The starting design is a nanobody that rests against its target, an anti-anti-sigma factor from Actinophytocola, through its CDR2 and CDR3 loops. The structures and effects described here are predictions from a structural model, plausible but untested by experiment.

Target sequence: MSRNTRRAVVRRESAHQHFSVLQIHERDDLEKIHPIGEIDLYTAPMLRDAIADTERRQVPNVLVDMSEVPFLALVGVQVLREANERSTDEHRRLALVAPTHPVRRVLTLTEVTDELEIYVTLPNAMSALTRV

Starting nanobody: QVKLEESGGGSVQTGGSLRLTCAASGRTSSVYLMGWFRQAPGKEREFVSGIMLRRGNTGYADSVKGRFTISRDNAKNTVDLQMNSLKPEDTAIYYCAAFNFPAFSTDEDDYDYWGQGTQVTVSS

The two are predicted to dock like this:
Amino acid sequence: MSRNTRRAVVRRESAHQHFSVLQIHERDDLEKIHPIGEIDLYTAPMLRDAIADTERRQVPNVLVDMSEVPFLALVGVQVLREANERSTDEHRRLALVAPTHPVRRVLTLTEVTDELEIYVTLPNAMSALTRV
Amino acid sequence: QVKLEESGGGSVQTGGSLRLTCAASGRTSSVYLMGWFRQAPGKEREFVSGIMLRRGNTGYADSVKGRFTISRDNAKNTVDLQMNSLKPEDTAIYYCAAFNFPAFSTDEDDYDYWGQGTQVTVSS
Repeated sequence: MSRNTRRAVVRRESAHQHFSVLQIHERDDLEKIHPIGEIDLYTAPMLRDAIADTERRQVPNVLVDMSEVPFLALVGVQVLREANERSTDEHRRLALVAPTHPVRRVLTLTEVTDELEIYVTLPNAMSALTRV
Repeated sequence: QVKLEESGGGSVQTGGSLRLTCAASGRTSSVYLMGWFRQAPGKEREFVSGIMLRRGNTGYADSVKGRFTISRDNAKNTVDLQMNSLKPEDTAIYYCAAFNFPAFSTDEDDYDYWGQGTQVTVSS
């Protein structure tokens, strides 16, 4: 079985909303998904697609870096919740970096925080996802 | 308000073990992360270990990984730090700390409540 070559950076863009999602190969066993811009009804599918790509490739550790997300709508929270459920069911690990107050507030209000593995900073998350 | 009280400190020889306990009281339902920091003489306070109280996921400083184990007892509102294979460089005042936000952090400035500290001394 051949292994797919993973690129250091894959960018998904929306010209209409100045929104992008970067997929960065951090390690053989860890991929970072880095949305940049607001996550709402129109942009959430891009996040979902990036996560789905990691699931298709069976990436064991996925980190969603929300540090450049100034707004997270409920549809985006649902994308993260469903992705986390699939990861748990498939024995894969999903974690979030949520350093900004607007994102933290939405996650708290929707009570998904008990379901999600959340770190304040990227270094905290990277350390927690250390290869065995 | 949340009050944190440490216990279990003391002196031990190199290679020994100690178990620290932090008991939380007050509005403990607002606490999501409890952890341990330590400060050796002449050094800055540094993160040692933490545990998310609801999820149970843990984190450790590299210097203690594999030797220290953090755990929580929900019934007692306590967090324990089991310290095995102790070394002289583990000598420090150990502080319990609590964070009122449901995210893991190793930055002391994020923690809202602090205990008084307990001394751990590891002799050669």

Numbering is sequential along each chain, and residues are the binder's unless marked as the target's. In CDR2, Arg54 forms a salt bridge with target Asp114, while Arg55 lies along target residues 114–117. In CDR3, Phe101 meets target Arg104, Pro102 meets target Thr113, and Phe99 and residues 103–105 cover the target loop from Ile118 to Val120. Thr106 hydrogen-bonds to target Asn124. Each round modifies the best design so far, called the template.

## Round 1: Positions 57, 102 and 106

Carrying Asn57→Gln/Pro102→Tyr/Thr106→Tyr, the binder is predicted to bind far worse than the template. No reliable pose emerges. Tyrosines may be too bulky where proline meets target Thr113 and threonine bonds to target Asn124, though neither edit is tested alone.

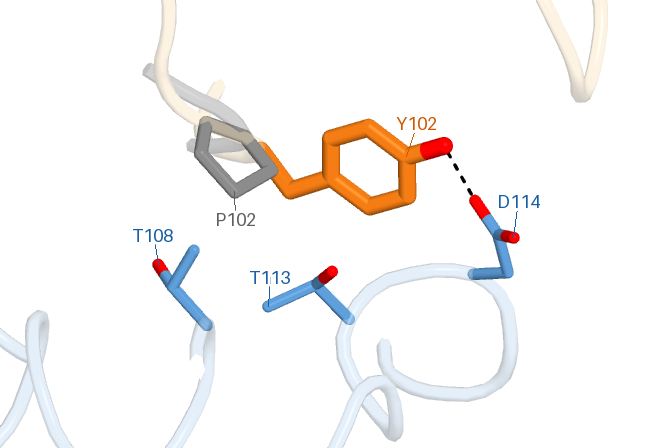
Pro102→Tyr near target Thr108, Thr113 and Asp114, with the old side chain gray, the new one orange and target residues blue. In every panel, a dashed line is a polar contact in that particular model; a bond that most other predictions lack is treated as absent in the text.

## Round 2: Positions 54, 55 and 103

With the template as the baseline, Arg54→Tyr/Arg55→His/Ala103→Trp sharply lowers predicted affinity. The model cannot place this variant with confidence. Tyrosine cannot keep the salt bridge to target Asp114, and tryptophan may not fit where alanine nestles against target Ile118 and Tyr119.

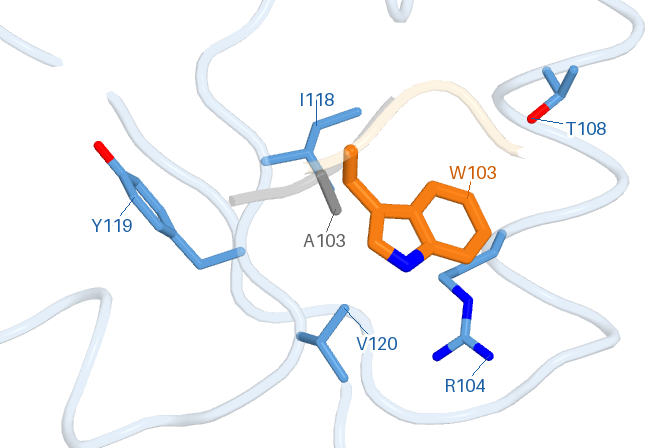
Ala103→Trp with target Arg104, Ile118, Tyr119 and Val120.

## Round 3: Positions 101 and 103

Variant Phe101→Tyr/Ala103→Tyr is predicted to be strongly affinity-lowering. Its pose is also uncertain. The first edit merely adds a hydroxyl beside target Arg104, so suspicion falls on the second large ring tried in place of Ala103.

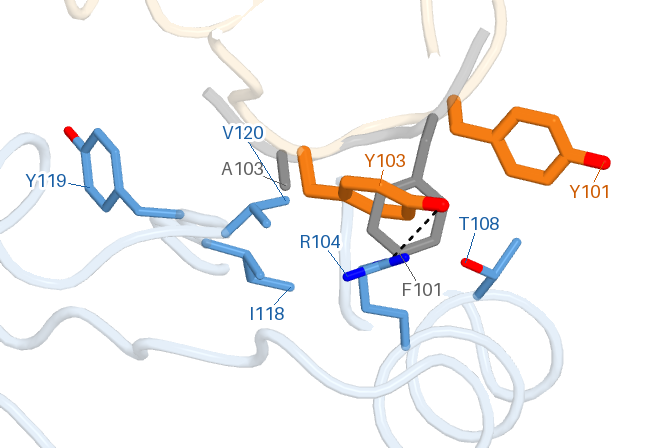
Phe101→Tyr/Ala103→Tyr with target Arg104, Thr108, Ile118 and Tyr119.

## Round 4: Positions 54, 99 and 104

In our computational screen, Arg54→Lys/Phe99→Leu/Phe104→Ser is predicted to weaken binding greatly. No dependable complex forms. In the template, Phe104 makes backbone hydrogen bonds with target Ile118 and Val120 while leaning on target Tyr119. Serine could keep those bonds but lacks the ring that may steady them.

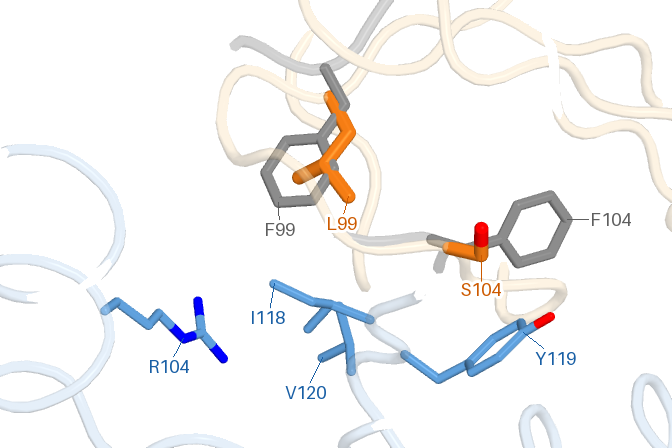
Phe99→Leu/Phe104→Ser with target Arg104, Ile118, Tyr119 and Val120.

## Round 5: Positions 54, 99 and 106

Carrying Arg54→Lys/Phe99→Leu/Thr106→Ser, the binder is expected to bind much more weakly. The pose is unresolved, although serine retains a hydroxyl for target Asn124. The two edits shared with round 4 could explain both losses, so neither serine can be blamed alone.

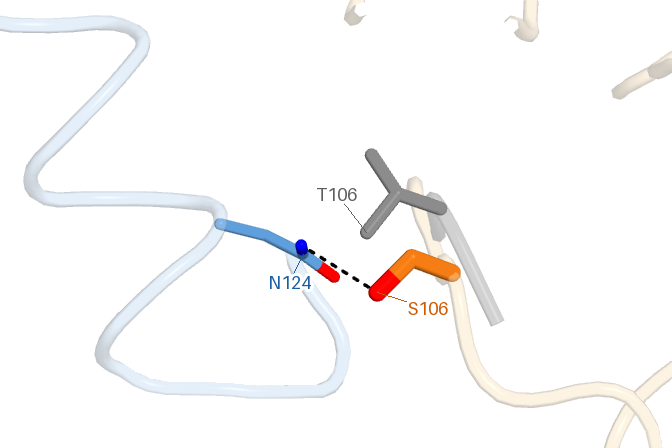
Thr106→Ser beside target Asn124.

## Round 6: Positions 55, 101 and 102

Relative to the template, Arg55→Leu/Phe101→Asp/Pro102→Phe greatly raises predicted affinity. Asp101 adds a salt bridge to target Arg104, where phenylalanine offered only packing. Phe102 reaches beyond target Thr113 to Arg104, Leu107, Thr108 and Ile118. Leu55 gives up arginine's hydrogen bond to the backbone of target Glu115 but still touches target Glu115 and Glu117, and Asn57 gains a hydrogen bond to the latter.

Charge pairing and added nonpolar contact are both plausible causes, and their shares are unknown. This variant becomes the template.

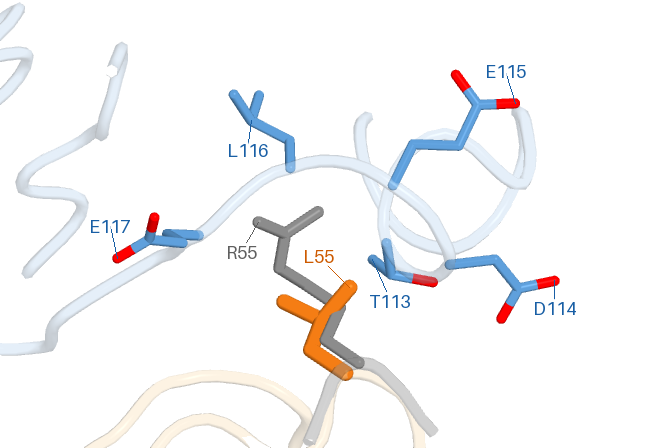
Arg55→Leu along target residues Thr113 to Glu117.

## Round 7: Positions 55, 101 and 102

Variant Leu55→Asn/Asp101→Arg/Phe102→Gln is predicted to be severely affinity-lowering. The model finds no convincing pose. Arginine probably repels target Arg104, while two polar amides replace nonpolar side chains that rested on the target.

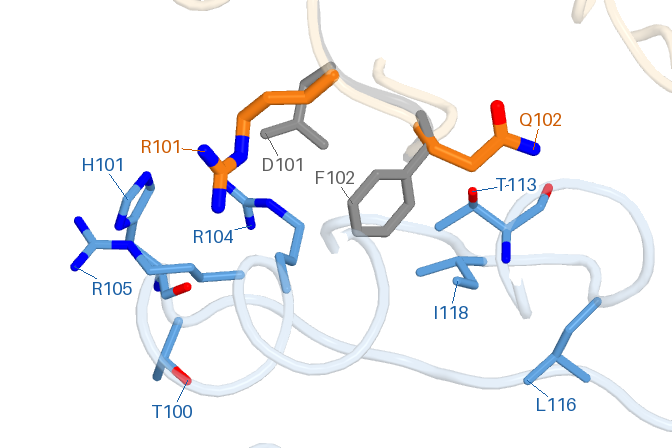
Asp101→Arg/Phe102→Gln, overlaid on the earlier pose, with target His101, Arg104, Thr113 and Ile118.

## Round 8: Positions 101 and 102

In our screen, Asp101→Glu/Phe102→Pro is predicted to strengthen binding. Glutamate, one methylene longer, keeps the salt bridge to target Arg104 and adds a hydrogen bond to target His101. The restored proline touches only target Thr113, so phenylalanine's broad packing appears dispensable here. In CDR2, Leu55 picks up target Leu116, and Asn57 moves its hydrogen bond from target Glu117 to Tyr119. Both edits are carried forward in the new template.

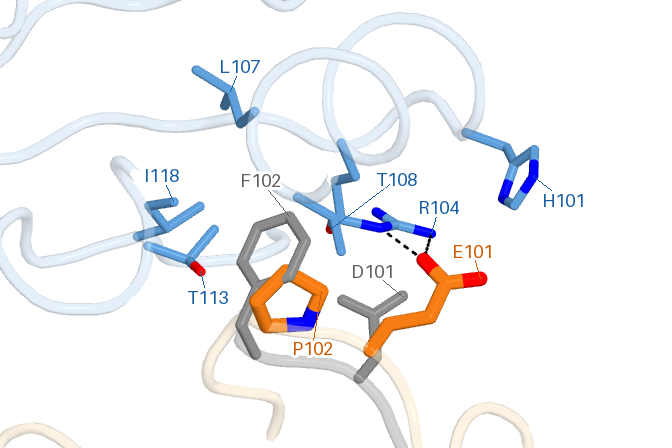
Asp101→Glu/Phe102→Pro with target His101, Arg104, Thr113 and Ile118.

## Round 9: Positions 57, 102 and 110

Carrying Asn57→Glu/Pro102→Ser/Asp110→Met, the binder is predicted to bind far worse than the template. The pose shifts, and positions 57 and 102 lose their hold on target Tyr119 and Thr113. Serine may loosen CDR3, and glutamate may be repelled by target Glu117.

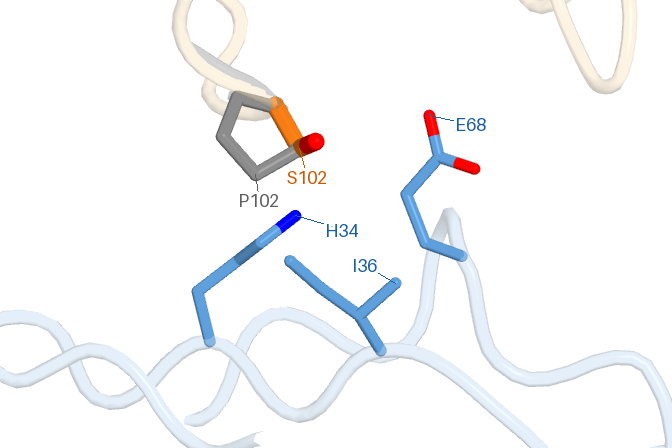
Pro102→Ser, with the old binder overlaid on the new pose, near target His34, Ile36 and Glu68.

## Round 10: Positions 32 and 110

Against the same baseline, Tyr32→Met/Asp110→Tyr lowers predicted affinity. Tyr110 rests on target Val120, which aspartate only grazed. However, Met32 in CDR1 loses tyrosine's faint contact with target Thr108 and Thr113, and Ala103 leaves target Tyr119, perhaps offsetting the added packing.

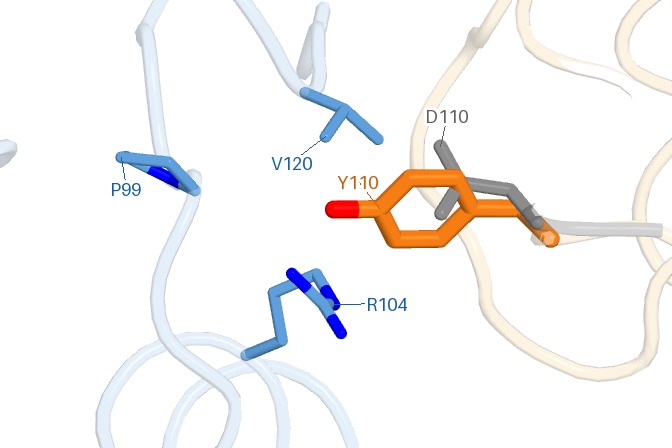
Asp110→Tyr with target Pro99, Arg104 and Val120.

## Round 11: Positions 54, 55 and 110

Variant Arg54→Lys/Leu55→Met/Asp110→Phe is computed to be affinity-lowering. Lysine keeps the salt bridge to target Asp114, methionine covers the same stretch as leucine, and Phe110 reaches target Val120. These contacts do not explain the loss.

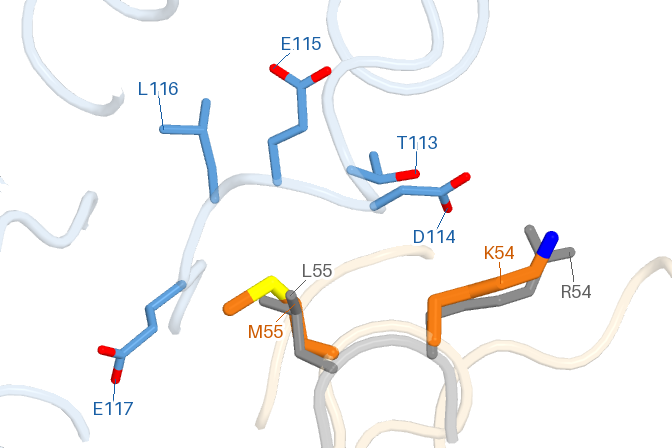
Arg54→Lys/Leu55→Met along target residues Thr113 to Glu117.

## Round 12: Positions 54 and 57

Our screen predicts that Arg54→Lys/Asn57→Phe weakens binding. The salt bridge again survives. Phe57 lies against target Glu117 and Tyr119 but cannot make asparagine's hydrogen bond, and Leu55 slips off target Glu117. Either the lost bond or the lysine could be responsible.

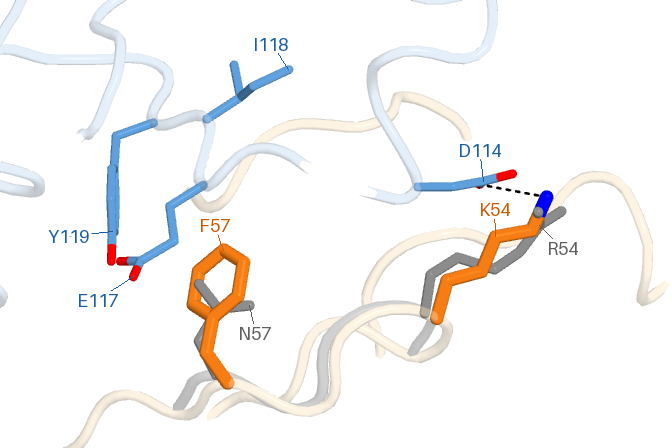
Arg54→Lys/Asn57→Phe with target Asp114, Glu117 and Tyr119.

## Round 13: Positions 54 and 57

Carrying Arg54→Val/Asn57→Ile, the binder is expected to bind far more weakly. The salt bridge to target Asp114 and the hydrogen bond to target Tyr119 both vanish, and Leu55 loses target Asp114 and Leu116. The steeper fall than in round 12 suggests that the positive charge at 54 helps anchor CDR2.

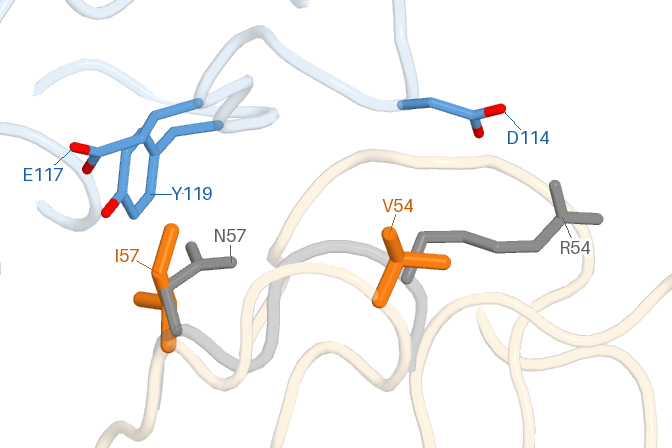
Arg54→Val/Asn57→Ile with target Asp114, Glu117 and Tyr119.

## Round 14: Positions 99, 101 and 110

With the template as the baseline, Phe99→Tyr/Glu101→Tyr/Asp110→Phe reduces predicted affinity. Tyr101 touches target Arg104 but forfeits both the salt bridge and the bond to target His101, a likely cost. At target Val120, Phe110 gains contact while position 99 loses its light touch.

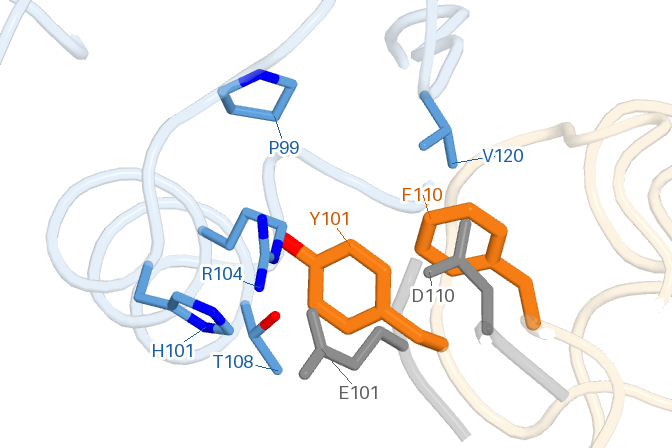
Glu101→Tyr/Asp110→Phe with target His101, Arg104 and Val120.

## Round 15: Positions 105 and 106

Variant Ser105→Gln/Thr106→Ile is predicted to be strongly affinity-lowering. Glutamine still meets target Val120, but isoleucine can only press against target Asn124, where threonine made a hydrogen bond. Leaving that amide without its partner may account for much of the drop.

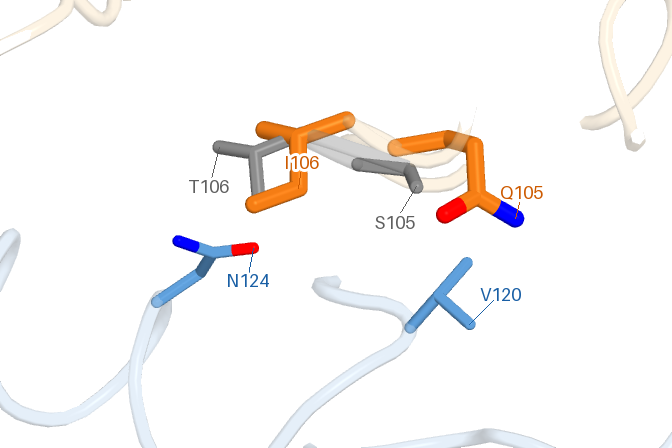
Ser105→Gln/Thr106→Ile with target Val120 and Asn124.

## Round 16: Positions 32 and 54

In our screen, Tyr32→Lys/Arg54→Tyr is predicted to weaken binding. Lys32 finds no lasting partner, and Tyr54 only brushes target Asp114. The missing salt bridge is a likely cause, although the Arg54 edit is again not isolated.

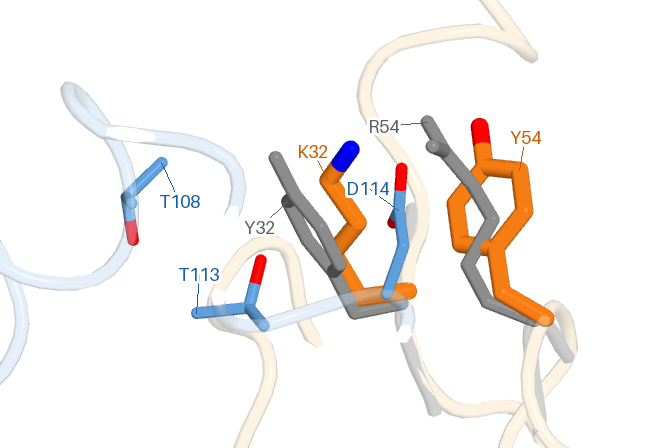
Tyr32→Lys/Arg54→Tyr with target Thr108, Thr113 and Asp114.

## The resulting design

The best design is the template from round 8. It differs from the start only by Arg55→Leu/Phe101→Glu, has a confidently modelled interface and is predicted to bind far better.

Final sequence: QVKLEESGGGSVQTGGSLRLTCAASGRTSSVYLMGWFRQAPGKEREFVSGIMLRLGNTGYADSVKGRFTISRDNAKNTVDLQMNSLKPEDTAIYYCAAFNEPAFSTDEDDYDYWGQGTQVTVSS

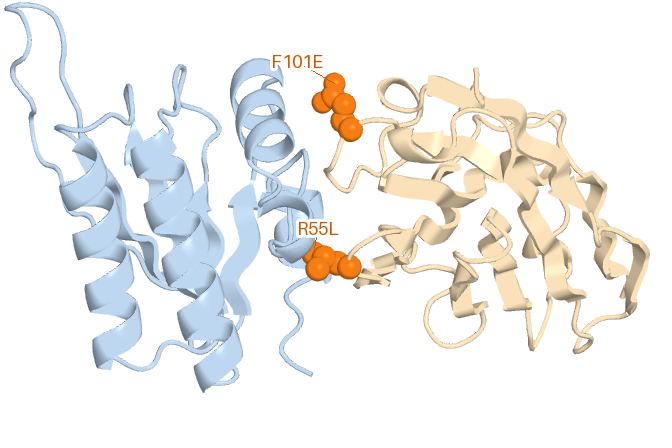
The final complex, with the target pale blue, the binder pale orange and the changed side chains as orange spheres.

Because edits always come in groups, preferences at single positions are inferences. The predictions favor matched charges at two sites: an acid at binder position 101, preferably glutamate, facing target Arg104 and His101, and Arg54 facing target Asp114. Alongside, Leu55 covers target residues 114–117, and Pro102 suffices at target Thr113, though phenylalanine is also accommodated. The target loop from Ile118 to Val120 appears to suit small Ala103 and Ser105 flanking a backbone-bonded Phe104. Target Tyr119 and Asn124 take hydrogen bonds from the compact polar side chains of Asn57 and Thr106.

The predictions disfavor large rings at 103, a positive charge at 101, loss of the charge at 54, and nonpolar replacements at 57 or 106. Aromatic side chains at 110 add contact with target Val120, yet no variant carrying one is predicted to bind better.